Target, an HTH hxlR-type domain-containing protein: MKPVKLGDEIKLIVESKISNTLKGIEETLNVVLEKESITFEDLKNILEELESSFKILSQKWVLKILYSLLLKDSMSFNQIKKLLDVNSRTLALKLKELVKQGYVKRLVKQGPPLRTYYTLTVKGRNTALLSIPLLYFITLFED

Starting minibinder, 64 residues: SLIERHEKNVKDDEEFIEEVLEEDGKLSKEEKLLTVMIMIGLIAIYKISIKILKILEERSRRRQ

Computed backbone of the complex, before any changes:
Amino acid sequence: MKPVKLGDEIKLIVESKISNTLKGIEETLNVVLEKESITFEDLKNILEELESSFKILSQKWVLKILYSLLLKDSMSFNQIKKLLDVNSRTLALKLKELVKQGYVKRLVKQGPPLRTYYTLTVKGRNTALLSIPLLYFITLFED
Amino acid sequence: SLIERHEKNVKDDEEFIEEVLEEDGKLSKEEKLLTVMIMIGLIAIYKISIKILKILEERSRRRQ
């Protein structure tokens, strides 16, 4: 998928929306910190969990698989392989891990022939959706 | 309240998505798709924030 740029007018509106959301996140975080007595150990544990999740999402192909399934609802192994131009061994390992971690669900349709399809779990769908504004925001700073 | 402000922002962002989808001629299909995907992500963030804030309010009522 080649990069898409937003035109200047729509870009300014989207960036304003992102800024408002960032303010909302900060306000929500401040409420959490005020109402919960967050210790340094609690913070350390939270950061370790976030790092583990980020490690999985930063692996090659992972976000592309999630976005493919977000846009196409469900796909067979071969459909994903063709779309992403990824070898079978790599794709199989990535899909196995995504299923194990709860991002993707493997569905088996009985019959001759046996058919296997992949779809996003709620976790996978929400993760894909949440990552889009983050990745867009990061891209703004690469220029 | 912060919850009410987040709920208003969700509604405003949903209306913005509708405007983008109904816009005629100024935006390419790719620009519309990218914009809508970004906005859906922002709406998801607000909805998570609302859920967290409601959980904290319920915990406060239980302590009283």

All structures and binding effects here were computed, and only experiments could confirm them.

## Design 1: D13A

D13A removed the carboxylate from D13, in the binder's first helix, which had formed a salt bridge with target K17. Predicted affinity fell, and the starting sequence remained the working design. A13 made no lasting contact with the target, probably because its methyl group could not reach the lysine.

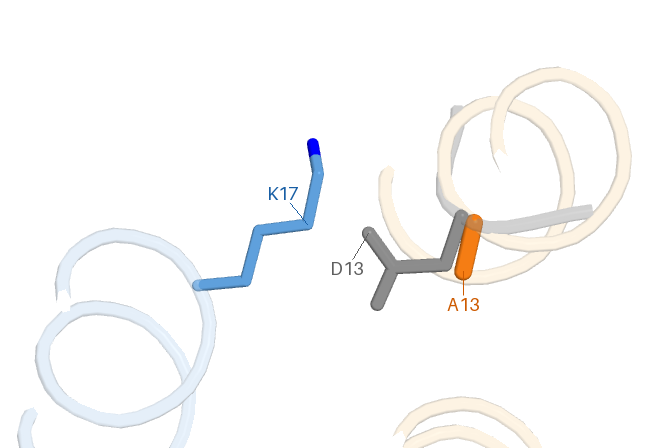
D13A beside target K17, with the old side chain in gray, the new one in orange and the target residue in blue. The close-ups each come from a single predicted structure, whose polar contacts are dashed; a bond that most other predictions lack is treated as absent in the text.

## Design 2: R5H, L42S, R59E

R5H and R59E replaced binder arginines that had paired with target E27 and E36, respectively. L42S replaced a second-helix leucine lying against target K17, I18, T21 and P133. Computed binding went down sharply, and the mutations were discarded. No reliable bound arrangement emerged. Lost hydrophobic packing, lost salt bridges and repulsion from target E36 could each have contributed.

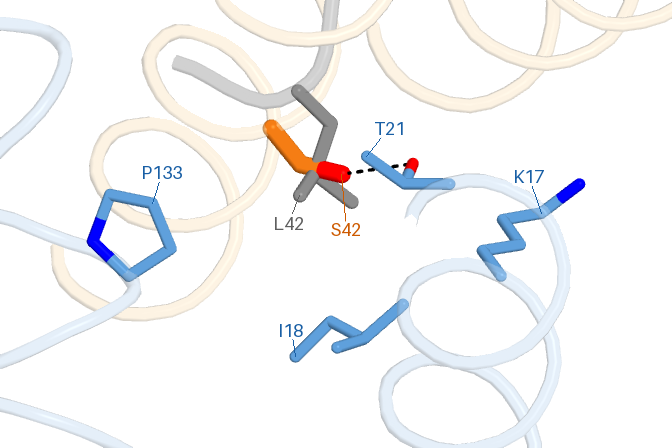
L42S with target K17, I18, T21 and P133.

## Design 3: D13N

D13N exchanged the binder aspartate paired with target K17 for an uncharged amide of similar size. The predicted effect was neutral, leaving the working design unchanged. N13 only grazed the lysine. Together with D13A, this suggested that a polar side chain near target K17 could suffice without a negative charge.

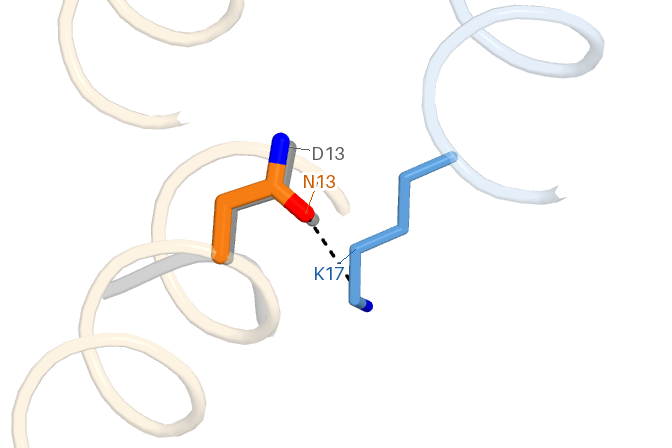
D13N next to target K17.

## Design 4: L42D

L42D put a carboxylate where the binder's leucine had rested on target K17, I18, T21 and P133. The predicted effect was negative, so L42 was retained. The binder could not be placed on the target with confidence. A likely cause was the cost of stripping water from a charged group at a largely nonpolar site, despite the nearby lysine.

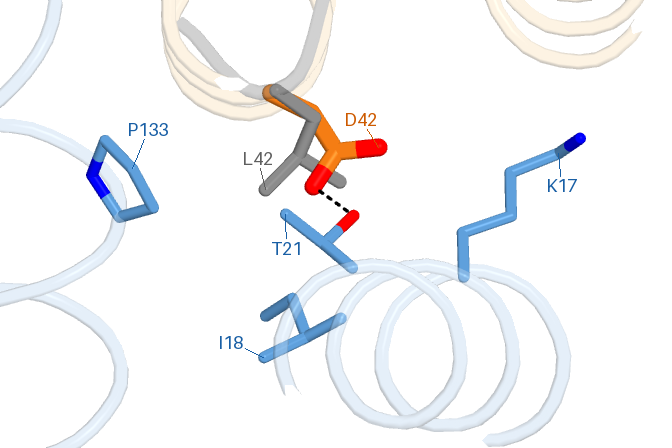
L42D among target K17, I18, T21 and P133.

## Design 5: A44L

A44L enlarged an alanine in the binder's second helix that had touched only target L130. Predicted affinity rose, and this became the working design. L44 lay against target N126, L129 and L130, while binder L33 gained a contact with target L71. The longer side chain probably covered hydrophobic surface that alanine had left exposed.

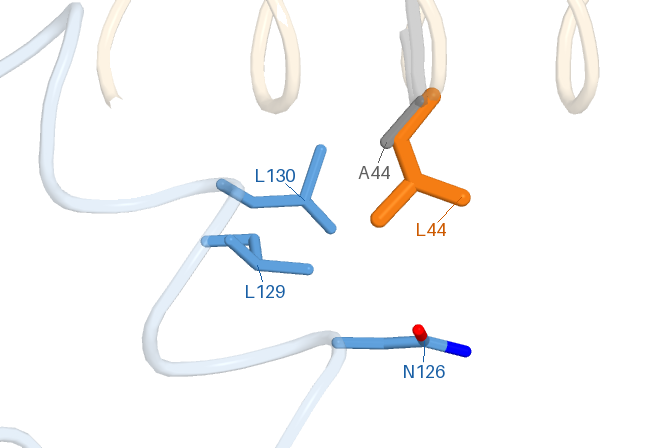
A44L with target N126, L129 and L130.

## Design 6: D13Y

D13Y introduced a tyrosine in place of the binder's salt-bridge partner for target K17. Computed binding stayed about level, and the mutation was not adopted.

Y13 rested on target K17 and hydrogen-bonded to its backbone and to target N20 and T21. Binder N9 gained a hydrogen bond to target N20, binder Y46 shifted its hydrogen bonds from target T21 to N20, and binder F16 lost touch with target I10. The gains and losses may have cancelled.

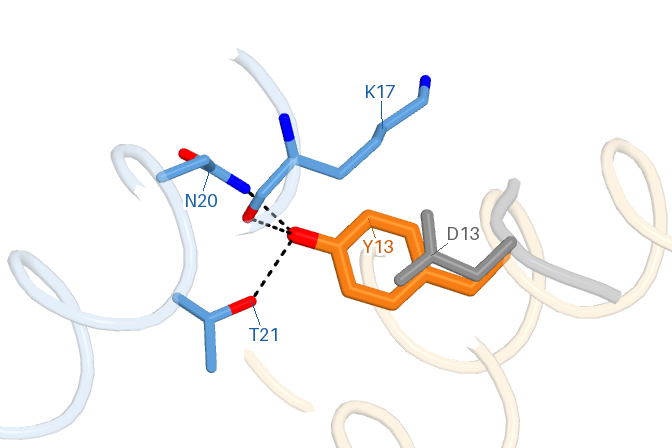
D13Y alongside target K17, N20 and T21.

## Design 7: R5N, F16H, I38M

R5N removed the binder's charge partner for target E27, and F16H put a more polar ring where phenylalanine had covered target I10, I13 and K17. I38M replaced an isoleucine nestled among target V14, I18, P133 and Y136. Predicted affinity fell steeply, and none was kept. The modelled complex was too uncertain to assign contacts. Disturbing two hydrophobic sites and a salt bridge together plausibly explained the loss, but their shares could not be separated.

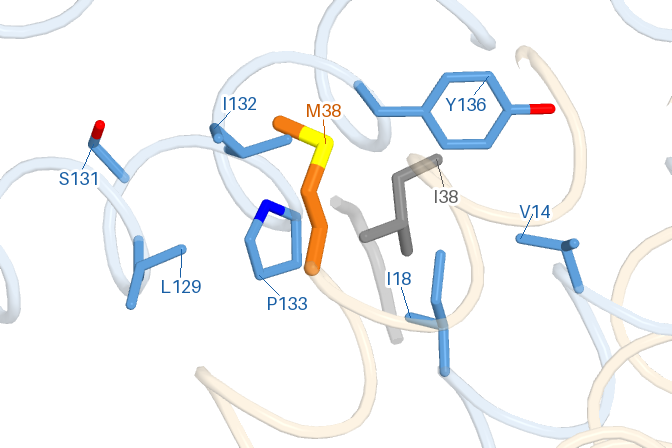
I38M superimposed on the earlier design's pose, with target residues including V14, I18, P133 and Y136.

## Design 8: I45V

I45V trimmed one carbon from a residue in the binder's second helix that touched target T21, I25 and L130. Predicted affinity was essentially unchanged, and the working design kept I45. V45 still met target T21 and I25 but no longer reached L130. That loss may have mattered little because binder L44 and I48 also covered this leucine.

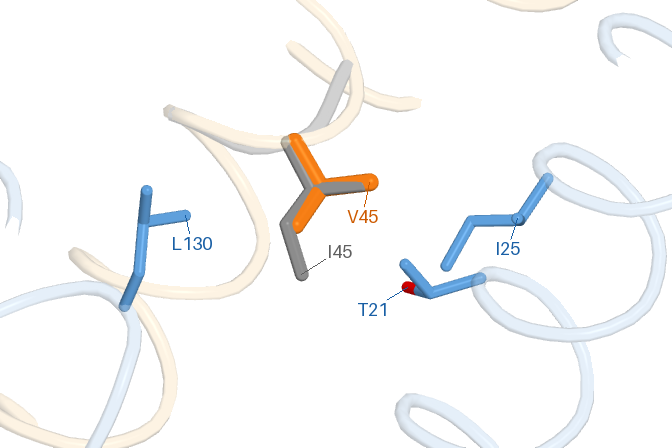
I45V with target T21, I25 and L130.

## Design 9: S49L

S49L replaced a small polar residue in the binder's second helix that had contacted target T28. Computed binding went up, and S49L joined A44L in the working design. L49 spanned target G24, I25 and T28. Leucine probably extended the binder's hydrophobic face into the space beside the target glycine, which has no side chain.

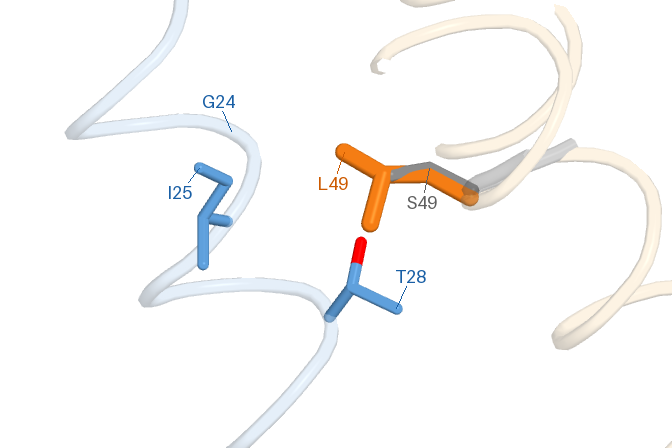
S49L beside target G24, I25 and T28.

## Design 10: D13Y

D13Y again replaced the aspartate paired with target K17, now in a binder carrying L49. The predicted effect was negligible, and D13 stayed. Y13 lay along target K17, with hydrogen bonds to its backbone and to target N20 and T21. Binder Y46 traded its bonds to target T21 for one to the N20 backbone. The new interactions appeared merely to compensate for those given up.

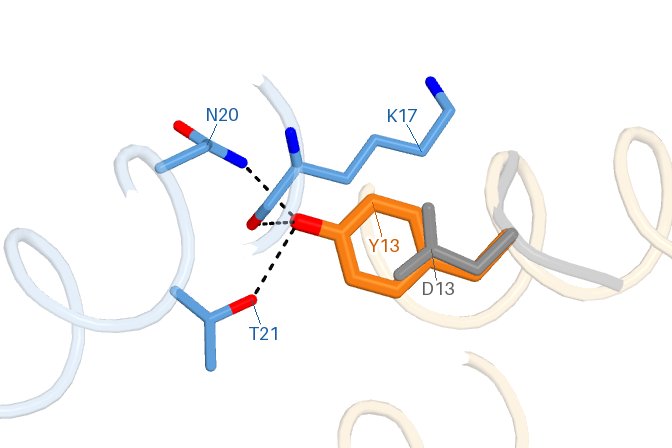
D13Y with target K17, N20 and T21.

## Design 11: I45V

I45V was also repeated with binder L49 present, shortening the side chain that met target T21, I25 and L130. Computed binding held roughly steady, so the working design stood. V45 kept only the first two contacts, and binder I38 lost its contact with target I18. A smaller branched hydrophobic residue again seemed adequate here.

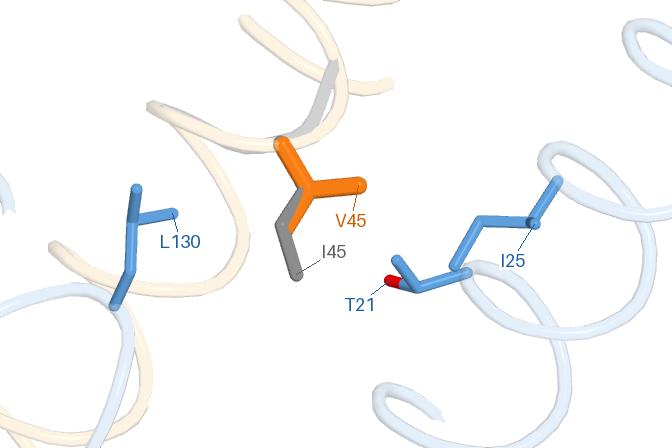
I45V next to target T21, I25 and L130.

## Design 12: F16L, L34F, L53M

F16L, L34F and L53M each exchanged one hydrophobic binder residue for another. F16 had touched target I10, I13 and K17, L34 had touched target V4 and L6, and L53 had touched target T28 and V31. Predicted affinity hardly moved, and the set was not carried forward.

L16 lost target I10, F34 added target Y136, and M53 kept the same partners. Elsewhere, binder Y46 bonded to the target N20 backbone and binder I52 reached target T28, while binder E30 and I38 parted from target V4 and I18, respectively. Preserving nonpolar character probably made the combination tolerable, although opposing effects could have been hidden.

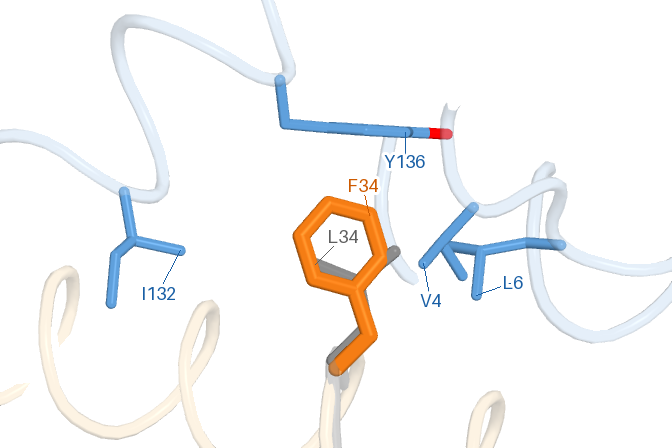
L34F with target V4, L6, I132 and Y136.

## Design 13: G41L, L44M, I45S

G41L added bulk where the binder's glycine had just brushed target L129, L130 and P133. L44M altered the residue lying on target N126, L129 and L130, and I45S put a small polar group in place of the isoleucine on target T21, I25 and L130. The predicted effect was strongly negative, and all three were dropped. No dependable binding geometry was obtained. L41 may have crowded the target and S45 may have weakened hydrophobic packing, but no mutation was isolated.

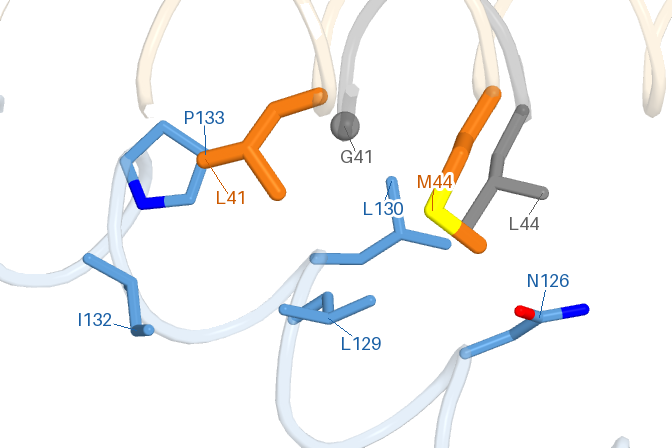
L44M and G41L with target N126, L129, L130, I132 and P133.

## Design 14: H6A

H6A removed a ring in the binder's first helix that had rested on target G24 and hydrogen-bonded to target T28. Computed binding went down, so H6 was retained. A6 had no persistent partner on the target. New contacts from binder Y46 to the target N20 backbone and from binder I52 to target T28 apparently could not make up for the histidine. Binder I38 also lost target I18.

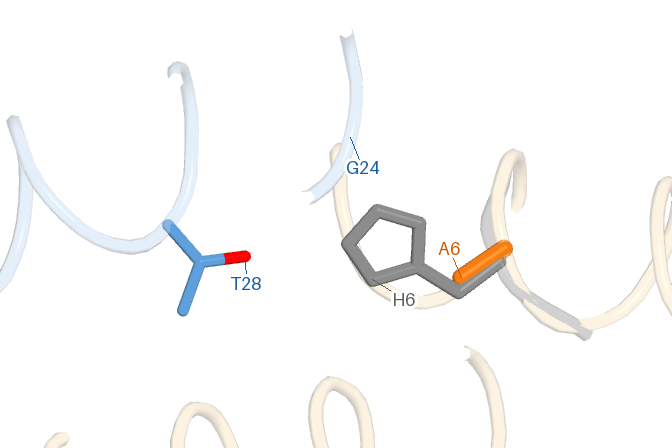
H6A beside target G24 and T28.

## Design 15: I40K, L42N, L49Q

I40K, L42N and L49Q made three hydrophobic binder positions charged or polar. I40 had contacted target L129, L42 had contacted target K17, I18, T21 and P133, and L49 had contacted target G24, I25 and T28. Predicted affinity fell, and the working design was left as it was.

K40 only skimmed target L129. N42 hydrogen-bonded to target T21 and the K17 backbone but lost I18 and P133. Q49 bonded to target T28 and the I25 backbone but lost G24, and binder I38 gained target I132. The added hydrogen bonds probably failed to repay the cost of burying polar groups in place of nonpolar ones.

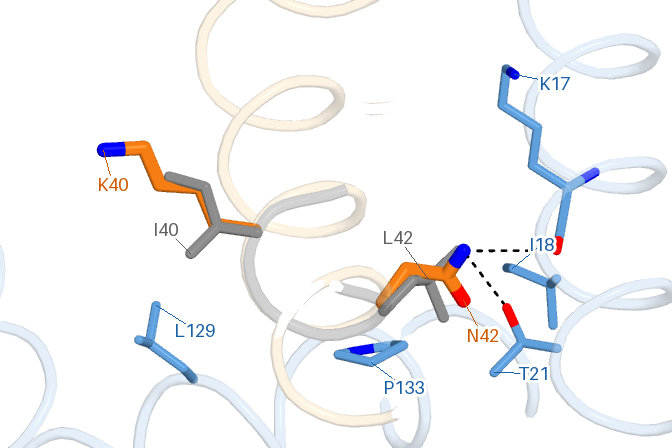
L42N and I40K with target K17, I18, T21, L129 and P133.

## Design 16: L44A

L44A restored the binder's original alanine where leucine had covered target N126, L129 and L130. The predicted effect was negative, and L44 stayed. A44 made only a glancing contact with target L130. This mirrored design 5 and supported the inference that covering this patch mattered even with binder L49 present.

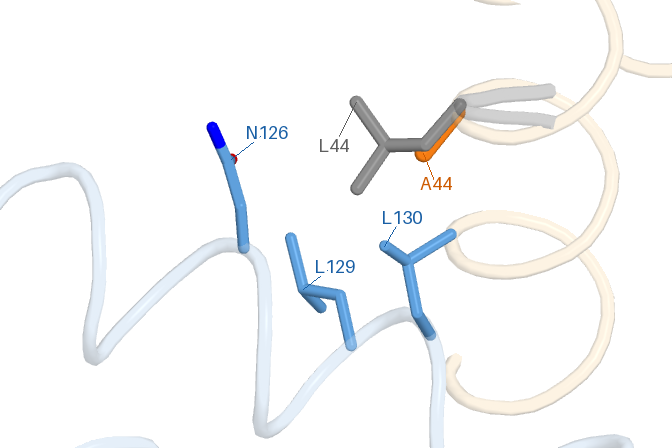
L44A alongside target N126, L129 and L130.

## Design 17: D13Y, E31I, I40K

D13Y replaced the binder aspartate paired with target K17, and I40K replaced the isoleucine on target L129. E31I removed a second-helix glutamate that had touched target L6 and hydrogen-bonded to the G7 backbone in the same loop. Computed binding went up, and all three entered the working design.

Y13 lay against target K17 and bonded to its backbone and to target T21. I31 only brushed target V4 through G7 and I10, and K40 sat near the like-charged target R125. Binder Y46 moved its hydrogen bonding from target T21 to the N20 backbone, and binder I38 lost target I18. These contacts did not explain the gain, which could be credited only to the combination.

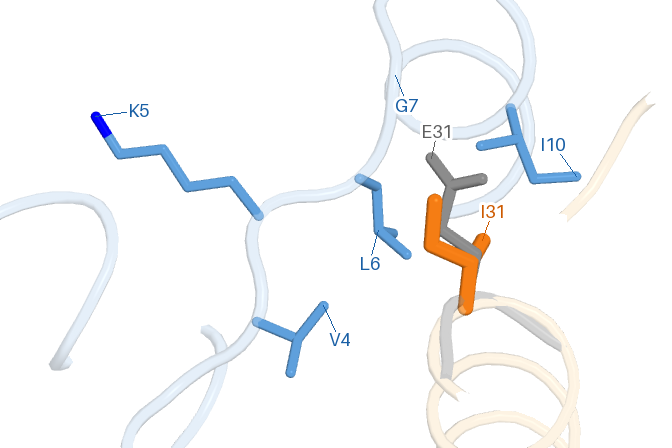
E31I with target V4, K5, L6, G7 and I10.

## Final design and target preferences

Design 17 was the best overall, carrying D13Y, E31I, I40K, A44L and S49L. Its predicted binding was far better than that of the starting design, and its interface was modelled with confidence.

Final sequence: SLIERHEKNVKDYEEFIEEVLEEDGKLSKEIKLLTVMIMKGLILIYKILIKILKILEERSRRRQ

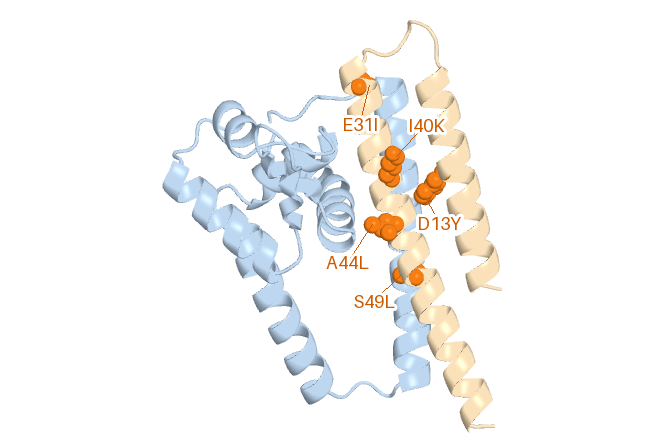
The final complex, with the target in pale blue, the binder in pale orange and side chains that differ from the start as orange spheres.

The predictions favored a continuous hydrophobic face on the binder's second helix. The clearest preferences were for leucine at binder position 42, against target I18, T21 and P133; at 44, against target N126, L129 and L130; and at 49, against target G24, I25 and T28. Binder position 45 accepted isoleucine or valine, and positions 16, 34 and 53 tolerated a joint hydrophobic exchange.

On the binder's first helix, the predictions favored histidine over alanine at position 6, facing target G24 and T28. Position 13, near target K17, accepted aspartate, asparagine or tyrosine. Keeping binder I38, G41 and the salt-bridging R5 and R59 appeared prudent, although these were changed only in combinations. The changes to avoid, as computed, were truncation to alanine at binder positions 6, 13 or 44 and polar or charged side chains in the middle of the hydrophobic face, most clearly at position 42.